# Substitutions in a nanobody against Treponema chorismate mutase

This site on Treponema chorismate mutase mixes greasy side chains with charged ones and exposed loop backbone. A binder has to cover the nonpolar surface while compensating the polar groups it takes out of water.

Target sequence: MNGKRLYCIRGAVCCENTKDSIQENVGLLCAKVFRENMISAESLVNIQFTVTPDLDALNPATALRHYDTGVDTSAVPLFCSQEPVVRNMLPKVVRLMVTAYLPEGTAVVPSYLNGAQVLRPDLGRGSSV

Starting nanobody (VHH): QLQLVESGGGLVQPGGSLRLSCEASGFIDTDYAEGWYRQAPGKQRELVAFILSDGSAWYADSVKGRFTISRDNAKNTVYLQMNSLRPEDTAIYYCAAFKFDDDFALVYWGKGTPVTVSS

Predicted starting complex, target first:
Amino acid sequence: MNGKRLYCIRGAVCCENTKDSIQENVGLLCAKVFRENMISAESLVNIQFTVTPDLDALNPATALRHYDTGVDTSAVPLFCSQEPVVRNMLPKVVRLMVTAYLPEGTAVVPSYLNGAQVLRPDLGRGSSV
Amino acid sequence: QLQLVESGGGLVQPGGSLRLSCEASGFIDTDYAEGWYRQAPGKQRELVAFILSDGSAWYADSVKGRFTISRDNAKNTVYLQMNSLRPEDTAIYYCAAFKFDDDFALVYWGKGTPVTVSS
């Protein structure tokens, strides 16, 4: 890729355990990540999701497939797994990692929505990954 | 180790106010955030508000404009000022501490303080 390299962009969103909540929040998260990082369909390599075990109403990958983020993800491999169950883990979270080709030197912008901001208190202090 | 003790709950009429307090003892450092969850009867626990170490706050949409979270570092105490209370705010309110660990927060809970909003 001329002048481009691979970047990984993290994000998370808290949801209620309903189809509608997961659909809306995962869609909004993906749309924000794509917009903030100027993602195009051609640059996407894959998107990986994790879910906490208390979110079983809808697969986040399905939610993305049925949401208009402004970027066509129909050809992008999606993968979803259950987040490790660790005592005192934050409940009802969908996390993602987007792997994409972006111009070398890009400052990637992670996104944390709907209460997931608590995962990254460091981002308010100028941290970027 | 880390202990969180809530107080200030009770019975209040719609439109009324309460101030919840959460006193932390043990270890609090720059990698913590503090906040409040609530759980209404028959509902899942939901995040209400939190405050980061730099003083910035987040609120759930259902409480924006009515609730205010603040911290008194000298007393290791976090407050939730709840104004314009509605019957749907009825819940057990839990103080929470969130320990940052590289995109993976651990949540530590208090025992909860009940709030009932009814006429």
């Amino acid at each position: 890729m001329n002048g481009k390299r691979l970047y990984c962009i993290r994000g998370a969103v808290c949801c209620e355990n309903t189809k509608d909540s997961i659909q809306e929040n995962v869609g909004l998260l993906c749309a924000k990540v794509f917009r903030e990082n100027m993602i195009s369909a051609e640059s996407l390599v894959n998107i990986q999701f994790t879910v906490t075990p208390d979110l079983d109403a809808l697969n986040p990958a399905t939610a993305l497939r049925h949401y208009d983020t402004g970027v066509d993800t129909s050809a992008v491999p999606l993968f979803c797994s259950q987040e490790p169950v660790v005592r005192n883990m934050l409940p009802k979270v969908v996390r993602l990692m987007v792997t994409a080709y972006l111009p070398e030197g890009t400052a990637v912008v992670p996104s944390y929505l709907n209460g997931a901001q608590v995962l990254r208190p460091d981002l308010g202090r100028g941290s970027s990954v | 180790q880390l202990q969180l003790v809530e107080s200030g709950g009770g019975l209040v009429q719609p439109g009324g106010s309460l101030r919840l307090s959460c006193e932390a003892s043990g270890f609090i450092d720059t990698d913590y955030a503090e906040g409040w969850y609530r759980q209404a009867p028959g509902k899942q626990r939901e995040l209400v508000a939190f405050i980061l170490s730099d003083g910035s706050a987040w609120y759930a949409d259902s409480v924006k404009g009515r609730f205010t979270i603040s911290r008194d570092n000298a007393k290791n105490t976090v407050y939730l000022q709840m104004n314009s209370l509605r019957p749907e705010d009825t819940a057990i309110y839990y103080c929470a501490a969130f320990k940052f660990d590289d995109d993976f927060a651990l949540v530590y809970w208090g025992k909860g303080t009940p709030v009932t909003v009814s006429s």

Every complex here is modeled, and every binding outcome is a prediction drawn from those models. Numbering is sequential along each chain and follows no antibody scheme. Each mutant is built on and compared with the baseline, the best design so far, and only improvements carry forward.

## A105->D

In the binder's CDR3, A105 forms a backbone hydrogen bond with target L90 and rests against L119. Next to the baseline, the A105->D mutant is predicted to bind far worse. It finds no reliable binding position, plausibly because a carboxylate is costly to bury beside leucine.

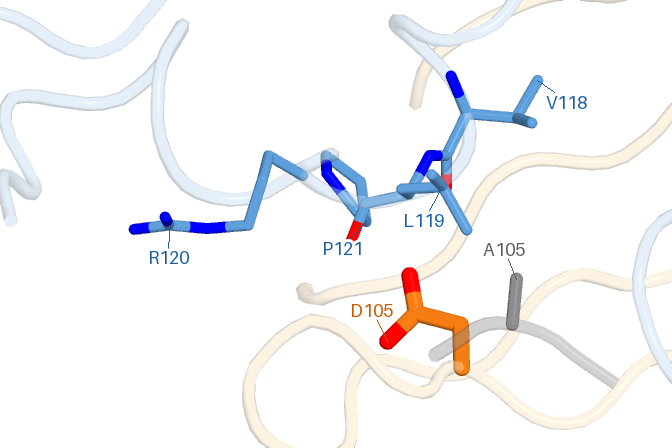
A105->D with target V118, L119, R120 and P121, showing the old side chain in gray, the new in orange and target residues in blue. Dashes in these pictures mark polar contacts in a single prediction; some don't hold up in repeat predictions, and the text doesn't count them.

## D54->T

Binder D54, in CDR2, only grazes target G124. With D54->T, computed binding is about as strong as the baseline's. Threonine lies against target R125, and binder E46 no longer sits near the like charge of target E16. Neither change appears to matter much, and D54 stays.

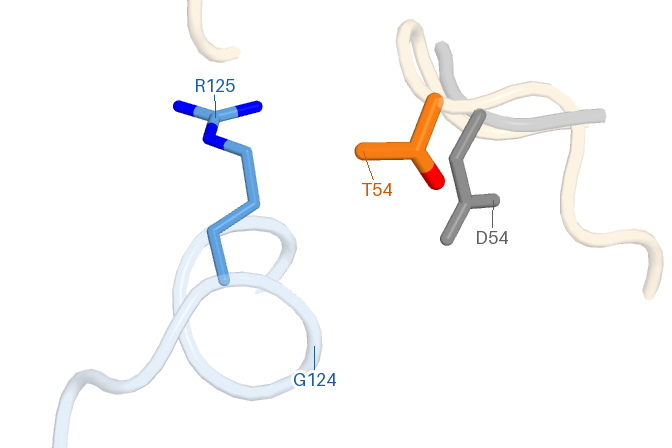
D54->T beside target G124 and R125.

## A33->V

Binder A33, in CDR1, makes marginal contact with target V118. A33->V is predicted to improve binding and enters the baseline. Valine reaches target P121 and binder W58 gains Q117, while F50 loses target G115 and F100 loses L119 and R120. The added nonpolar bulk may fill space beside the proline.

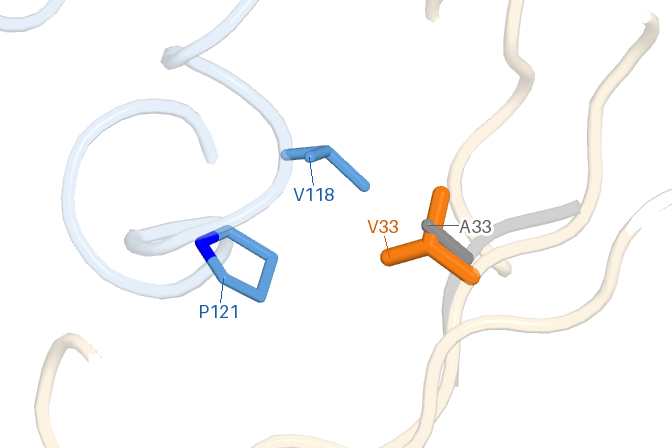
A33->V with target V118 and P121.

## W58->Y

Binder W58, in CDR2, leans on target Q117. After W58->Y, the modeled interface is far less stable. No dependable complex emerges, so there are no new contacts to explain why the smaller, more polar ring fares poorly in this background.

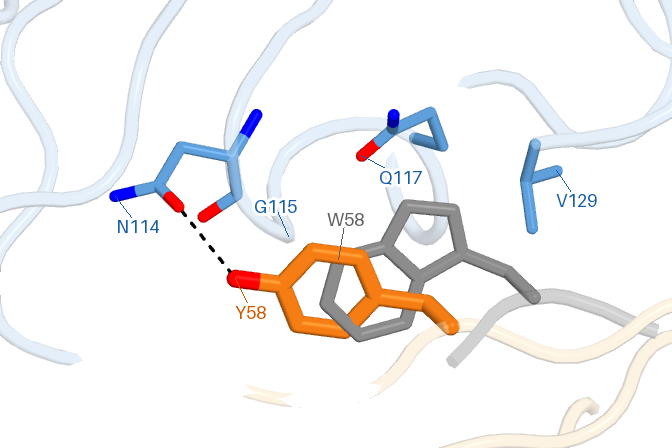
W58->Y with target N114, G115, Q117 and V129.

## L106->V

Binder L106, in CDR3, touches target N88. The L106->V mutant is predicted to bind about as well as the baseline. Valine keeps that contact, suggesting that leucine's extra reach adds little. L106 stays.

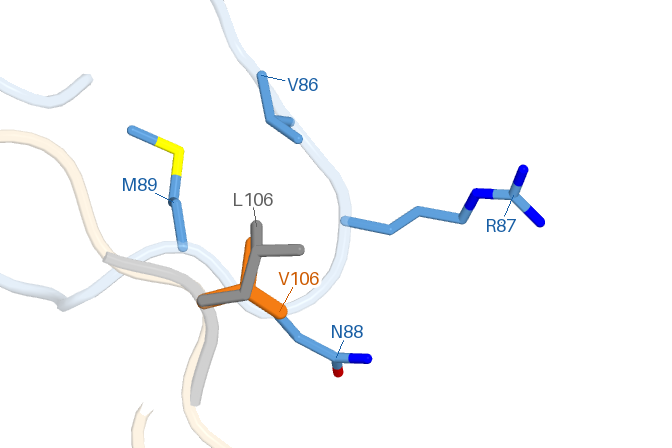
L106->V beside target V86, R87, N88 and M89.

## F100->L

Binder F100, in CDR3, sits against target P121. With F100->L, computed binding is stronger, and this becomes the baseline. Leucine retains P121, although binder V33 loses it, and binder F104 moves from target V86 and M89 to R95. A smaller, flexible side chain may let the loop settle more comfortably.

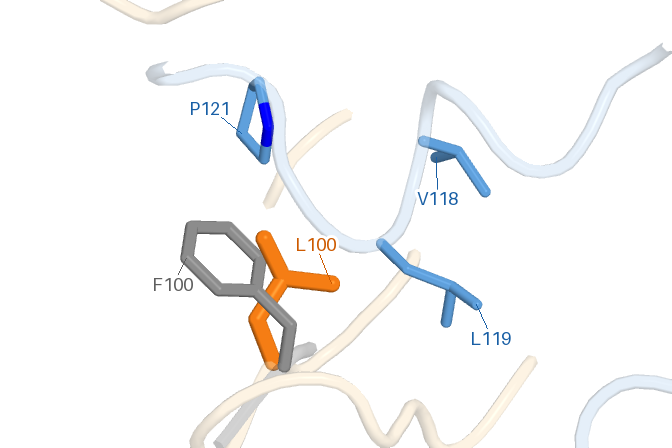
F100->L with target V118, L119 and P121.

## D102->Y

Binder D102, in CDR3, forms a salt bridge with target R10. D102->Y would be expected to compromise binding severely. The mutant cannot be placed with confidence. Lost charge pairing, added bulk or both could be responsible.

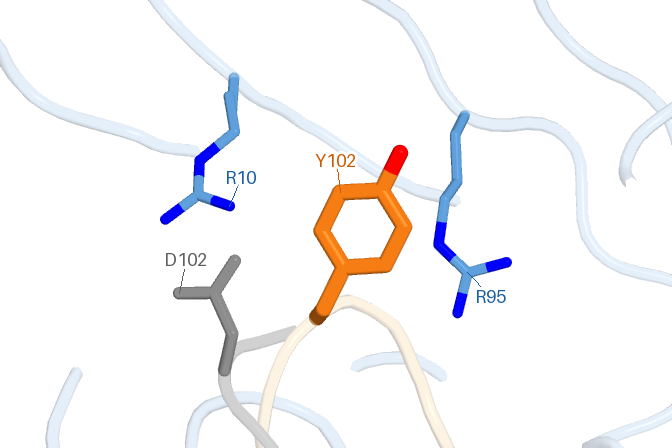
D102->Y laid onto the earlier design's pose, with target R10 and R95.

## D103->A

Binder D103, in CDR3, nestles among target R10, Y112 and R120. It pairs with the charge of R10 and has a hydrogen bond to Y112 and a backbone hydrogen bond to R95. After D103->A, the predicted interface is much less stable, with no convincing arrangement. Alanine probably leaves this polar niche underfilled and Y112 without its partner.

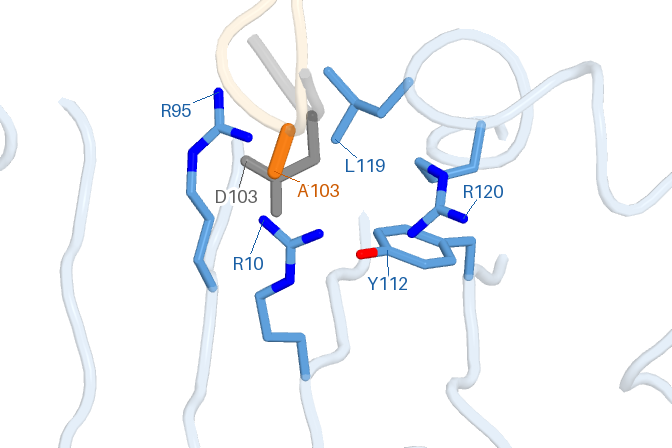
D103->A with target R10, R95, Y112, L119 and R120.

## F50->I

Binder F50, in CDR2, covers target Q117 and V118 on a short helix. Compared with the baseline, the F50->I mutant is predicted to bind worse. Isoleucine keeps only V118, and binder Q44 stops packing against target K92. The broad ring seems better able to span both helix residues.

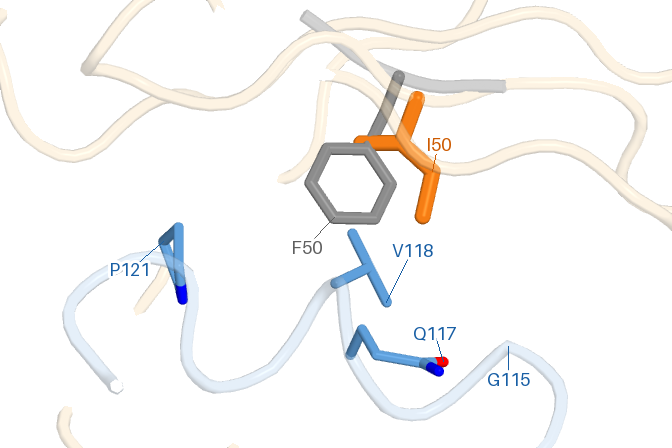
F50->I with target G115, Q117, V118 and P121.

## V107->Y

Binder V107, in CDR3, bonds backbone to backbone with target N88 and touches L90. With V107->Y, computed binding is far weaker, and the binder's placement is uncertain. A large ring may crowd the spot where the two backbones meet.

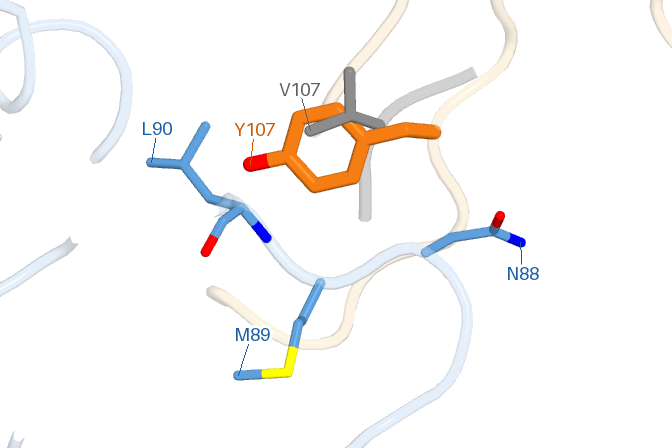
V107->Y laid onto the earlier design's pose, with target N88, M89 and L90.

## W58->N

Binder W58 now lies across target G115 and Q117. W58->N is expected to impair binding greatly. No trustworthy complex results, perhaps because a small amide cannot replace the flat surface of an aromatic ring.

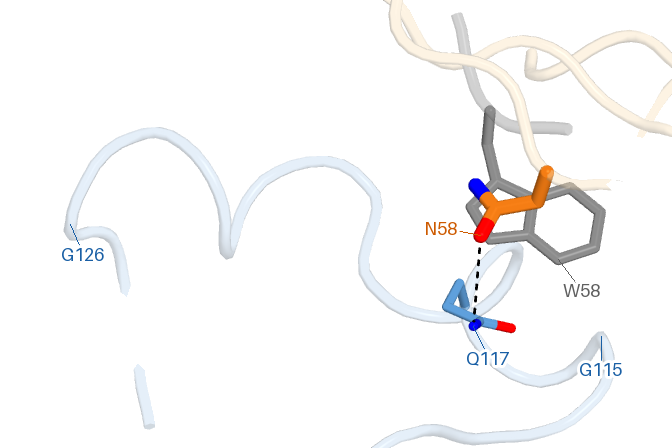
W58->N with target G115, Q117 and G126.

## L100->Y

Binder L100 contacts target P121. After L100->Y, the modeled interface is far less stable. Tyrosine touches both L119 and P121, binder V33 regains P121, and binder R45 gains a backbone hydrogen bond to target K92.

However, binder D54 and S56 lose their polar links to target R125, D103 loses its salt bridge to target R10, and E46 approaches the like charge of target E16. The ring may shift the whole binder, which would fit leucine also outperforming phenylalanine here.

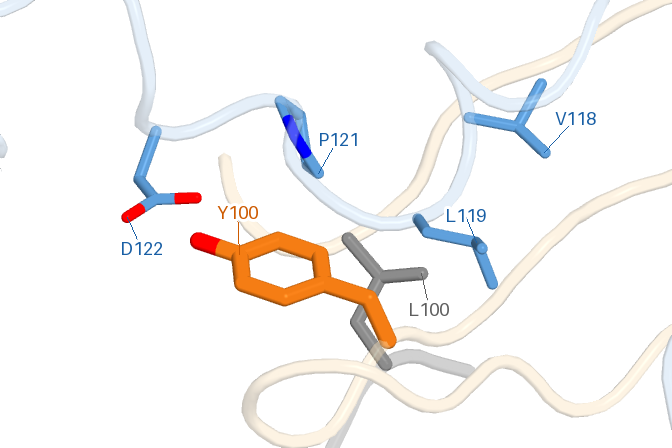
L100->Y with target V118, L119, P121 and D122.

## F98->G

Binder F98, in CDR3, presses on target V118. Next to the baseline, the F98->G mutant is predicted to bind far worse. It has no well-defined binding mode. Removing the side chain probably opens a cavity and loosens the base of the loop.

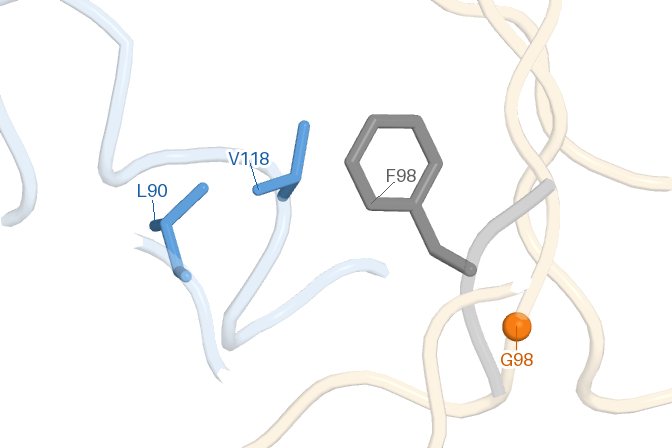
F98->G with target L90 and V118.

## D54->N

In the current baseline, binder D54 forms a salt bridge with target R125. With D54->N, computed binding is about equally strong. Asparagine makes no persistent target contact, and binder Q44 loses its packing against target K92. The salt bridge apparently contributes little net stability, perhaps because water competes for both charges. D54 stays.

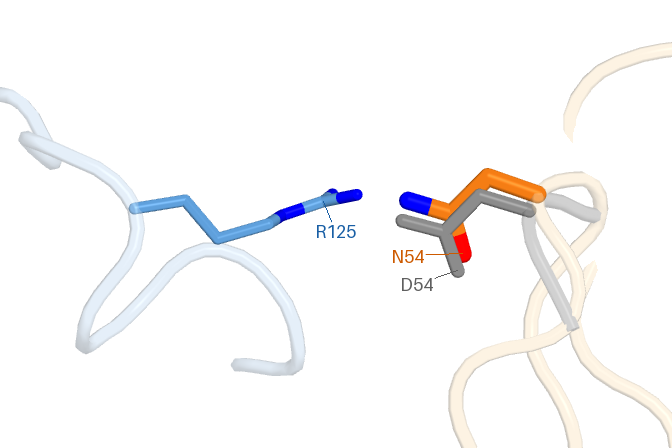
D54->N beside target R125.

## D103->N

Binder D103 engages target R10, R95, Y112 and R120, with a salt bridge to R10. D103->N would be expected to leave binding essentially unchanged. Asparagine still packs against R10 and Y112 and keeps the hydrogen bonds to R95 and Y112. The salt bridge and R120 contact disappear, as does the bond from binder S56 to target R125.

Set beside the alanine result, this suggests that shape and hydrogen bonding matter more here than charge. D103 stays.

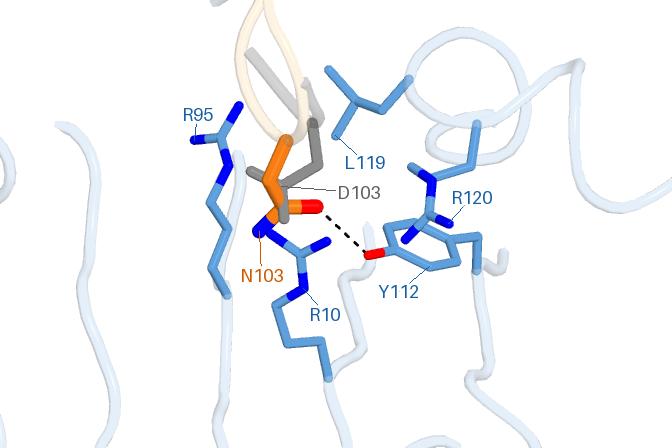
D103->N with target R10, R95, Y112, L119 and R120.

## W58->Y with L100 in place

Binder W58 rests on target G115 and Q117 in a baseline that now carries F100->L. After W58->Y, the predicted interface is about as stable as before, and W58 stays. Tyrosine both touches Q117 and hydrogen bonds to it.

The same substitution fares far worse with F100 present. Its effect may depend on the background, or the difference may reflect uncertainty in the modeling. The contacts do not settle which.

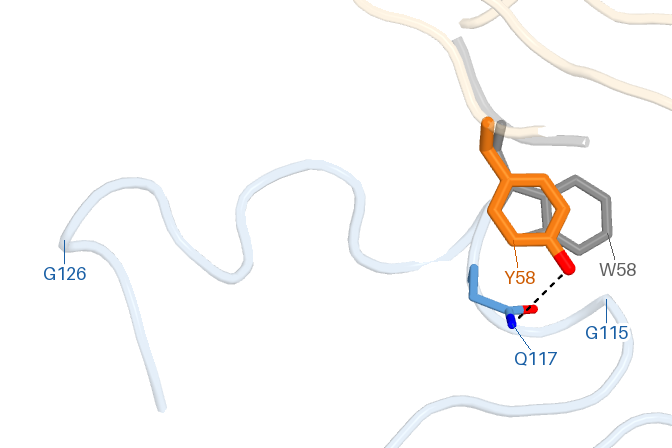
W58->Y with target G115, Q117 and G126.

## F98->I

Binder F98 meets target V118 with an aromatic side chain. Compared with the baseline, the F98->I mutant is predicted to bind better, and it is kept. Isoleucine holds V118, while binder F50 gains target P121 and binder L100 gains L119. A compact branched side chain may let its neighbors close in while supplying the nonpolar bulk that glycine lacks.

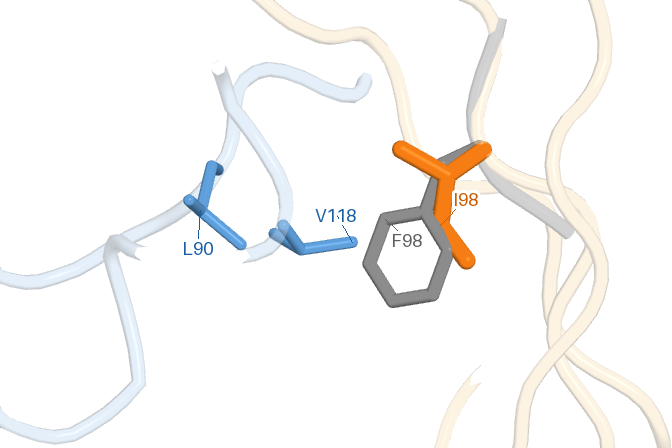
F98->I with target L90 and V118.

## A33->V, F100->L and F98->I together

The best design carries these three substitutions. It is predicted to bind far better than the starting nanobody, and its interface is modeled with confidence.

Final sequence: QLQLVESGGGLVQPGGSLRLSCEASGFIDTDYVEGWYRQAPGKQRELVAFILSDGSAWYADSVKGRFTISRDNAKNTVYLQMNSLRPEDTAIYYCAAIKLDDDFALVYWGKGTPVTVSS

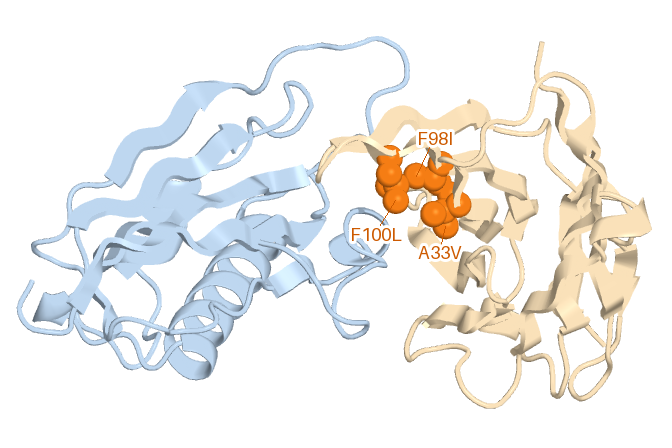
The final complex, with the target in pale blue, the binder in pale orange and the side chains from A33->V, F98->I and F100->L as orange spheres.

## What this target wants from a binder

At the nonpolar patch of target V118, L119 and P121, the predictions favor medium aliphatic side chains in CDR3: isoleucine at binder position 98 and leucine at 100. Phenylalanine does less well at both, and glycine at 98 or tyrosine at 100 does much worse. Valine is favored over alanine at 33, although its direct contact does not persist in the final model.

In CDR2, the predictions favor rings against the target helix. Phenylalanine beats isoleucine at binder position 50. Tryptophan is the dependable choice at 58, where tyrosine is tolerated in only one background and asparagine is strongly disfavored.

Around target R10 and Y112, the models favor aspartate at binder position 102 and either aspartate or asparagine at 103. They argue against tyrosine at the former and alanine at the latter. Where CDR3 pairs with the backbone of target N88 and L90, they favor the binder's small nonpolar A105 and V107, and disfavor an acid at 105 or a bulky ring at 107. Binder positions 54 and 106 accept the modest substitutions tried with little predicted effect.